# Fitting a minibinder to a helical surface of a TetR/AcrR regulator

A binder at this site faces mixed chemistry: leucine, valine and phenylalanine side chains lie on helices that also carry arginines. Burying the nonpolar groups is generally favorable, whereas a charged group that loses water needs a new partner. The target is a TetR/AcrR family transcriptional regulator from an unclassified Dietzia, and its sequence here may represent one domain.

Target: MTSPSAPPTWFPDVPPPGSRRAEIALVAAEEFTRRGYHATRVEHIAHRLALTPGALYRHVPGKYAMFRDAVATLVAELDTATSGLDDLNDLVASVTRATLTHRSRAALYRWQIRYLTPQDRAAVVAADVRIRQRFAEAIRGDDAASSPGAGAGAGA

Starting binder: MKTEKQLIEVIIEVVTVSQGMSPEEVREGIKKRGMRAYVEKIIEELEKNPSDSYFFKMILENILN

All structures and all gains or losses in binding are computational predictions, unchecked by experiment. Binder residues run from 1 to 65, and every higher residue number belongs to the target. Each variant is built on, and compared with, the best design so far, called the baseline.

## Helix 4 and the neighboring helix 1

With F56Q, the modelled interface is essentially unchanged. F56, on binder helix 4, rests against target T96, T99 and L100, while glutamine instead hydrogen bonds to T99. Binder F55 also reaches T99, and S51 loses its backbone hydrogen bond with A107. The gains and losses may cancel, and the baseline keeps F56.

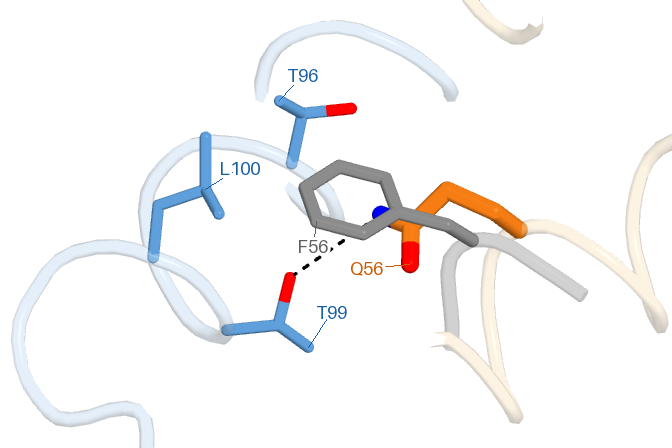
F56Q is shown with the old side chain gray, the new one orange, and target T96, T99 and L100 blue. Throughout, dashed lines are the polar contacts of just the one model drawn; the text follows the consensus of the predictions, so the two can differ.

S53D leaves the design about as likely to bind, by the model. This helix 4 serine has no steady partner on the target, and aspartate only grazes R103. An opposite charge so loosely engaged probably contributes little, and the substitution is not kept.

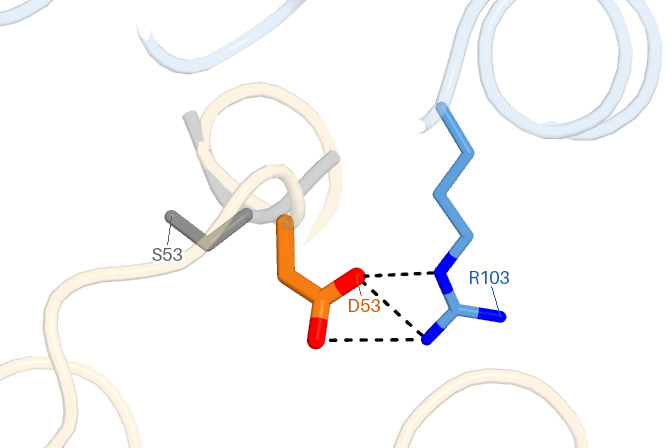
S53D is shown beside target R103.

On helix 1, E13Q makes no appreciable difference to the modelled interface. Both side chains lie against target V92, although binder M1 loses contact with I139. The contact apparently does not require a negative charge. The starting design remains the baseline.

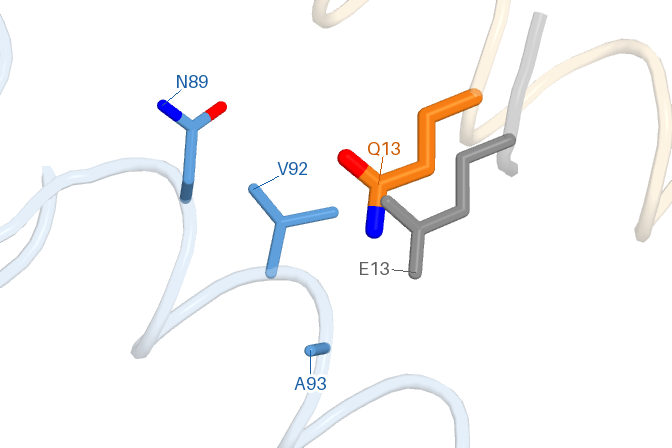
E13Q is shown with target N89, V92 and A93.

With I59W, the modelled interface deteriorates sharply. I59 extends from helix 4 to target V92, V95 and F135, and the variant cannot be placed reliably on the target. Tryptophan is also hydrophobic, so the likely difficulty is shape: its rigid double ring may not fit the space that isoleucine occupies.

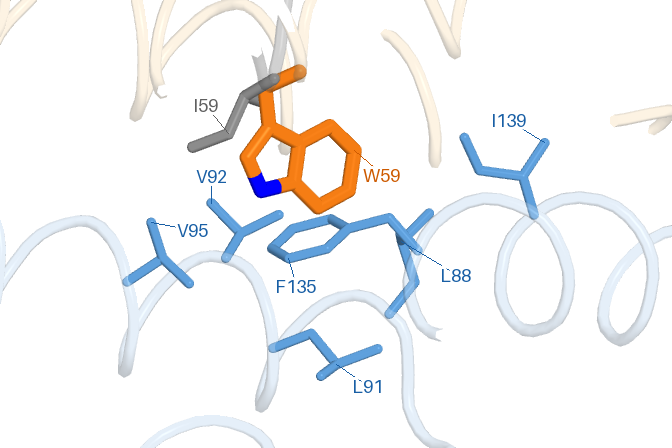
I59W is shown among target L88, V92, V95, F135 and I139.

V10I+Y54E is less likely to bind, by the model. In the baseline, V10 on helix 1 touches target L88 and V92, while Y54 on helix 4 lies against Y109 and hydrogen bonds to D128 and R132. The variant's binding geometry is uncertain. Glutamate removes an aromatic ring and could repel D128, but the extra bulk at position 10 may also contribute.

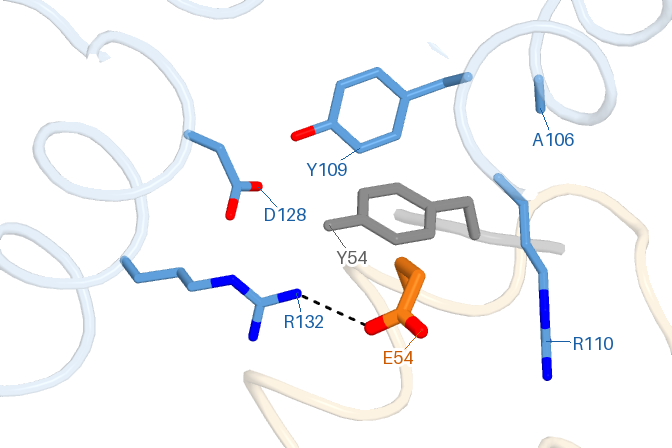
Y54E is shown with target Y109, R110, D128 and R132.

## The N-terminus and the length of helix 4

For P50R+D52G+E61K+N65K, the modelled interface deteriorates. At the start of helix 4, R50 only brushes target W111, where proline rested, and G52 gives up the contact with R103. At the other end, K61 loses the salt bridge to R132, and position 65 stays free of the target. Binder N62 shifts from F135 to I139, and the S51 backbone bond disappears. Replacing acids and adding positive charge plausibly suits these arginines poorly, though no substitution is isolated.

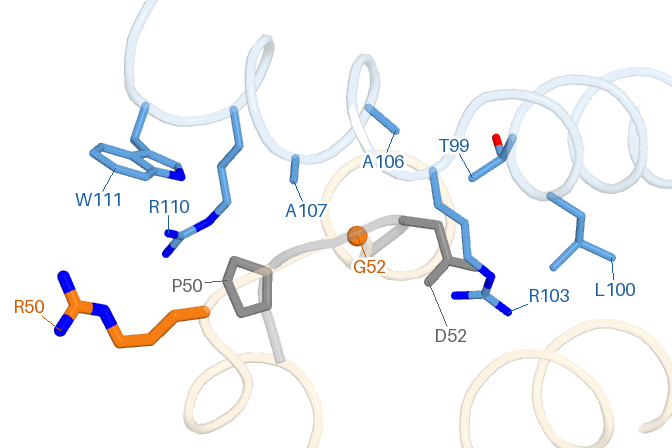
D52G and P50R are shown with target T99, R103, A107, R110 and W111.

M1R+K2F+P50E+S51L makes binding far less likely, by the model. The baseline's M1 and K2 form backbone hydrogen bonds with target R140 and I139, respectively, while P50 contacts W111 and the S51 backbone bonds to A107. No dependable arrangement emerges for the variant. Larger side chains could hinder these close backbone approaches, but either region could be responsible.

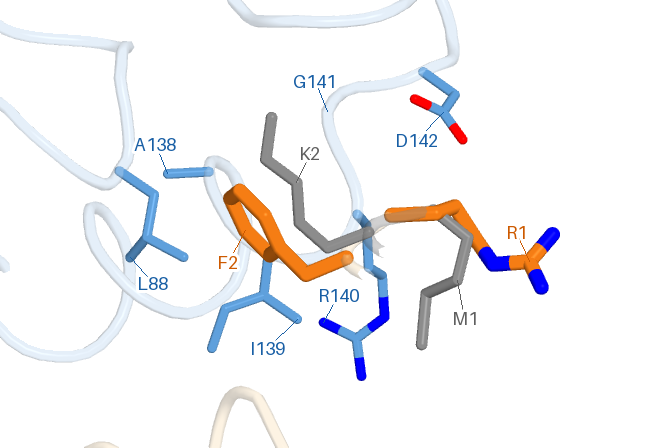
K2F and M1R, overlaid on the baseline pose, are shown near target L88, A138, I139 and R140.

With K2E+E13N, the modelled interface deteriorates. K2 had lain against target L88 and I139, and E13 against V92, but the new contacts cannot be assigned with confidence. Both replacements are shorter and may offer too little hydrocarbon to these nonpolar partners.

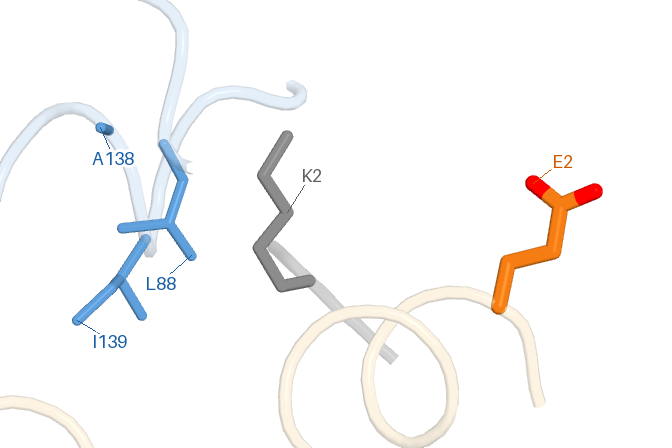
K2E, overlaid on the baseline pose, is shown with target L88, A138 and I139.

K2D+E13N is also less likely to bind, by the model. The same contacts with target L88, I139 and V92 are at stake, and placement is again uncertain. Because both variants carry E13N, they cannot separate the cost of an acid at position 2 from that of asparagine at position 13.

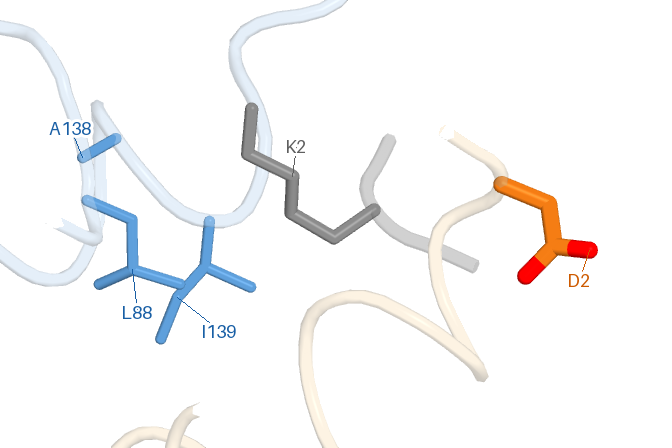
K2D, overlaid on the baseline pose, is shown with target L88, A138 and I139.

M58Y causes a large deterioration in the modelled interface. M58, on helix 4, fits against target R132 and F135, whereas the tyrosine variant has no trustworthy docking geometry. A flexible methionine can probably follow this surface in a way that a flat ring with a polar tip cannot.

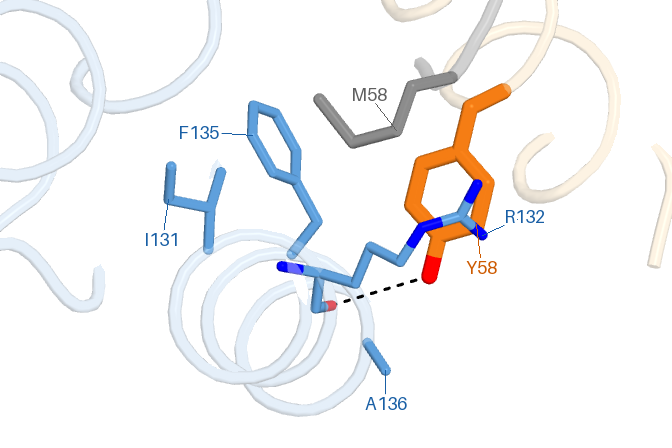
M58Y is shown with target I131, R132, F135 and A136.

## The turn into helix 4

E47Y+N65G leaves the modelled interface about level with the baseline. E47, on helix 3, only skims target R110, and tyrosine finds no steady partner. Neither residue at position 65 engages the target, and binder M1 loses its I139 contact. These side chains seem to contribute little here, and neither substitution is retained.

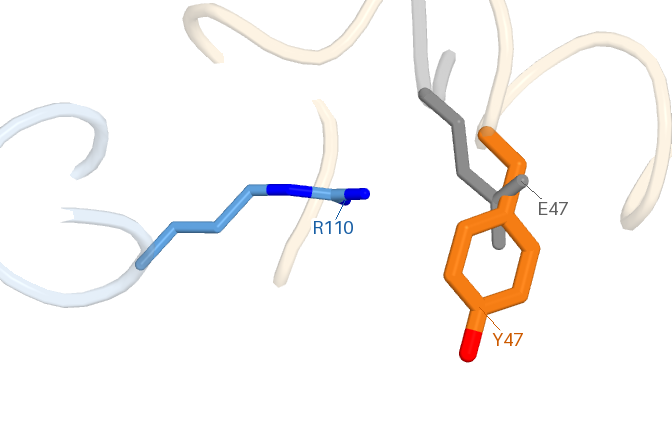
E47Y is shown beside target R110.

With N49G+S51G, the modelled interface improves. Loop residue N49 had no steady contact, and G49 lightly touches target R110. G51 trades serine's backbone bond with A107 for glancing contacts with A106, A107, R110 and W111, while binder E47 gains a backbone hydrogen bond to R110. Glycine's small size and conformational freedom may let the turn settle around this arginine. Both substitutions enter the baseline.

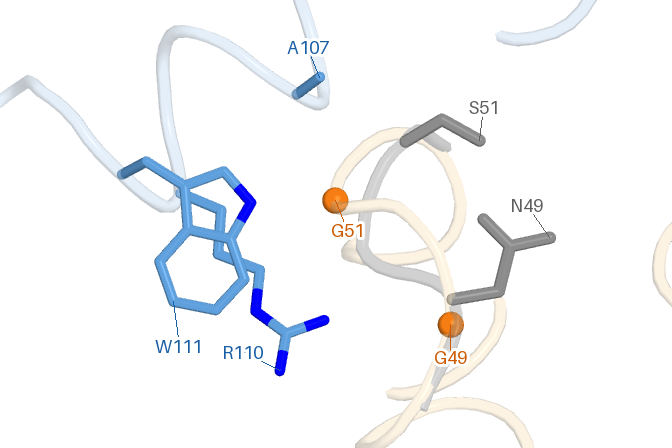
S51G and N49G are shown near target A107, R110 and W111, with the old binder overlaid on the new pose.

K2E+E13F+E47M+D52E is far less likely to bind, by the model. In the baseline, K2 meets target L88 and I139, E13 meets V92, E47 bonds to R110, and D52 now forms a salt bridge with R103. The variant's position is unresolved, so contacts cannot identify the cause. Phenylalanine may crowd V92, and an acid at position 2 is again a candidate.

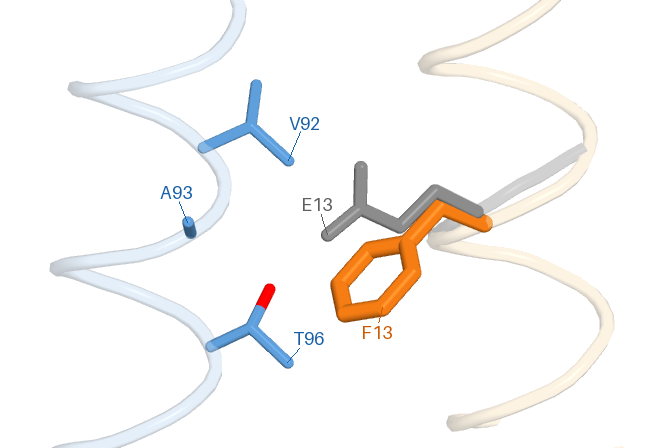
E13F, overlaid on the baseline pose, is shown with target V92, A93 and T96.

For V10H+P50D+G51M+F55M, the modelled interface deteriorates severely. F55 had nestled among target L74, L78, V95, A106 and Y109, with V10 against L88 and V92, and P50 and G51 close to R110. No reliable complex is predicted. Losing the aromatic ring, enlarging the turn and bringing polar histidine to a nonpolar patch could each be costly.

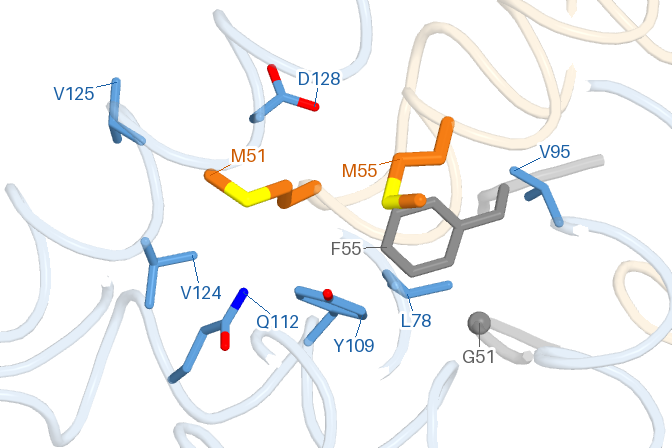
F55M and G51M are shown with target L78, V95, Y109, Q112 and D128.

## The contact faces of helices 1 and 4

V10A+E13Q+D52E+N62Q is more likely to bind, by the model. On helix 1, the smaller A10 keeps target L88 but releases V92, which binder V14 now contacts. Q13 stays on V92 and adds a hydrogen bond to the N89 backbone. On helix 4, the longer E52 preserves the R103 salt bridge and reaches T99, while Q62 keeps F135 and exchanges a bond to the A136 backbone for contact with R132.

Binder K2 and G49 also gain hydrogen bonds, to target A138 and R110, suggesting a small resettling of the whole binder. E13Q alone was neutral in the starting design, and no single substitution can take the credit. All four are carried forward.

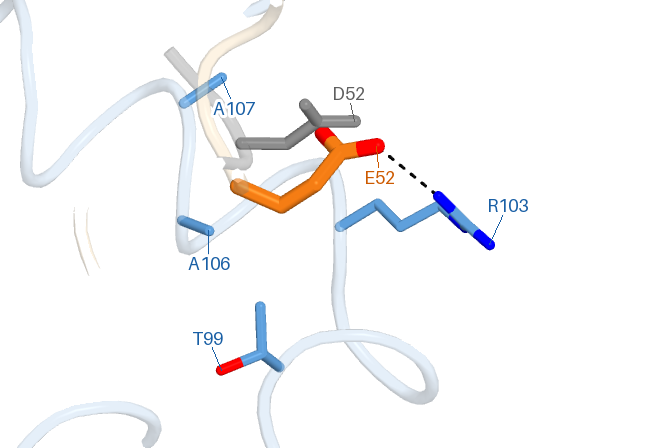
D52E is shown with target T99, R103, A106 and A107.

With V14D+E52F+E61I+Q62P, the modelled interface deteriorates greatly. The substitutions remove the acids paired with target R103 and R132, put a charge where V14 met V92, and replace the glutamine touching R132 and F135. Proline may also distort the end of helix 4. Without a credible placement for the variant, each remains only a possible cause.

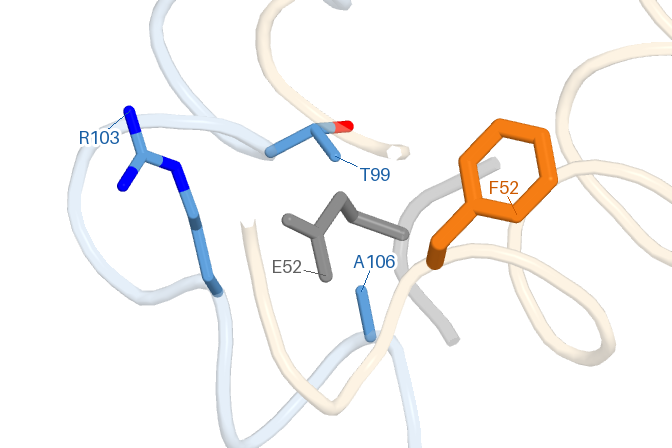
E52F is shown with target T99, R103 and A106.

K2T has little net effect on the modelled interface. Like lysine, threonine contacts target I139 and hydrogen bonds to the backbones of A138 and I139. Binder Q6, A10 and Q13 gain bonds to N89, while M1 loses its backbone bond with R140 and V14 leaves V92. A positive charge thus appears unnecessary at position 2, although the baseline keeps lysine.

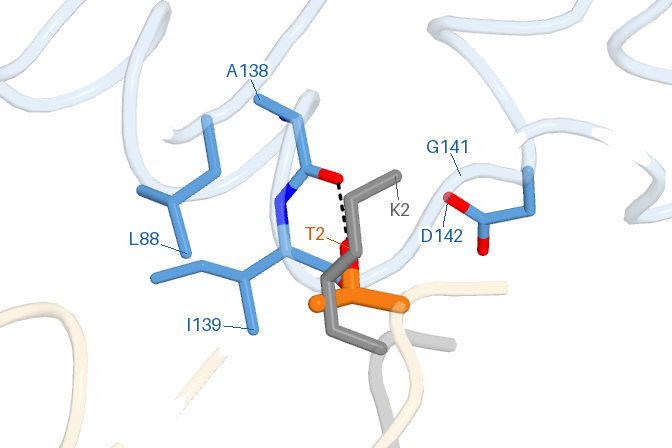
K2T is shown with target L88, A138 and I139.

With E9P, the modelled interface improves. Both residues at this helix 1 position only brush target N89. Neighboring A10 gains a backbone hydrogen bond to N89, while E61 loses its salt bridge and Q62 its contact with R132. Proline usually disturbs helices and might adjust this one usefully, but the contacts do not clearly explain the gain. P9 joins the baseline.

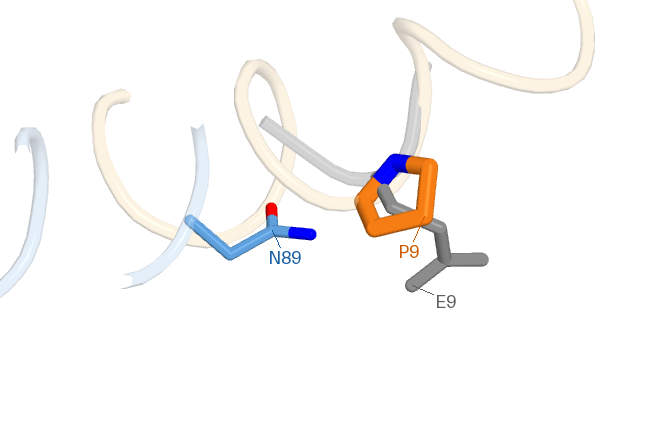
E9P is shown beside target N89.

G51S+M58S+I59M+Q62N is much less likely to bind, by the model. S58 loses methionine's contacts with target R132 and F135, whereas M59 and N62 keep their predecessors' partners. S51 contacts A107 and hydrogen bonds to W111, but the backbone bonds from binder E47, G49 and P50 to R110 all disappear. The lost packing and the altered turn are plausible causes that this variant cannot separate.

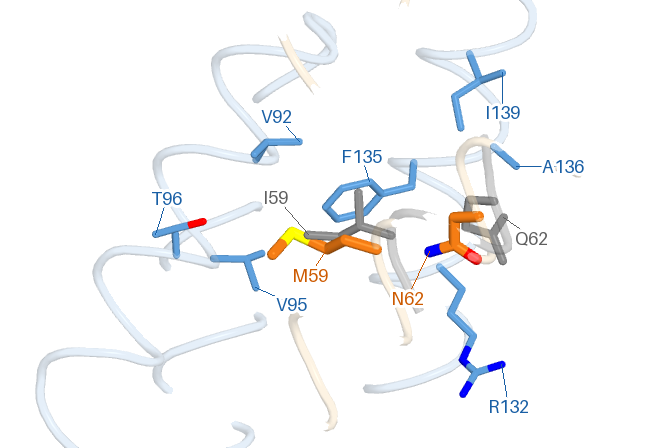
I59M and Q62N are shown with target V92, V95, R132, F135 and I139.

## The interface as a whole

The best design carries E9P+V10A+E13Q+N49G+S51G+D52E+N62Q. By the model, it is far more likely to bind than the starting design, and its interface is predicted with confidence.

Final binder: MKTEKQLIPAIIQVVTVSQGMSPEEVREGIKKRGMRAYVEKIIEELEKGPGESYFFKMILEQILN

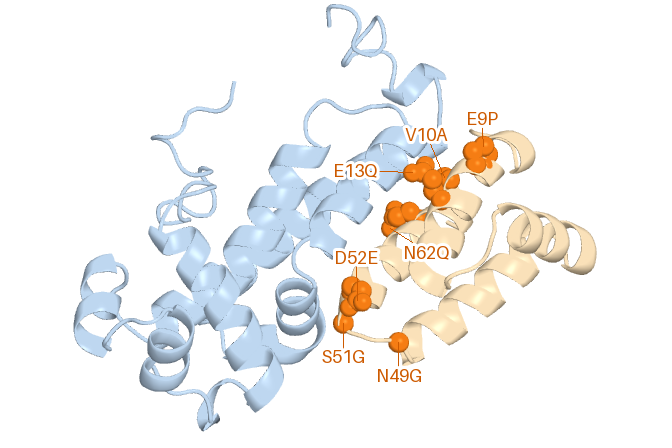
The final complex is shown with the target pale blue, the binder pale orange, and side chains that differ from the start as orange spheres.

The predictions favor a closely fitted nonpolar face on binder helix 4: F55 against target L74, L78 and Y109, M58 against R132 and F135, and I59 against V92, V95 and F135. Beside them, Y54 supplies a ring for Y109 and a hydrogen bond to R132. The clearest things to avoid are tyrosine at 58 and tryptophan at 59, while the evidence for keeping Y54 and F55 comes only from combined substitutions. Position 56 accepts either phenylalanine or glutamine.

Around this core, the predictions favor glycines at binder positions 49 and 51, in a turn that offers its backbone to target R110, and an acid at 52 for R103. The salt bridge to R132 appears dispensable. The preferred combination includes P9, A10 and Q13 near target L88, N89 and V92, a nonpolar V14, and Q62 against F135. At the N-terminus, lysine or threonine at position 2 maintains bonding to the target backbone. Combinations that put an acid at 2, a bulky residue at 51, or positive charges near the target's arginines are all predicted to bind less well.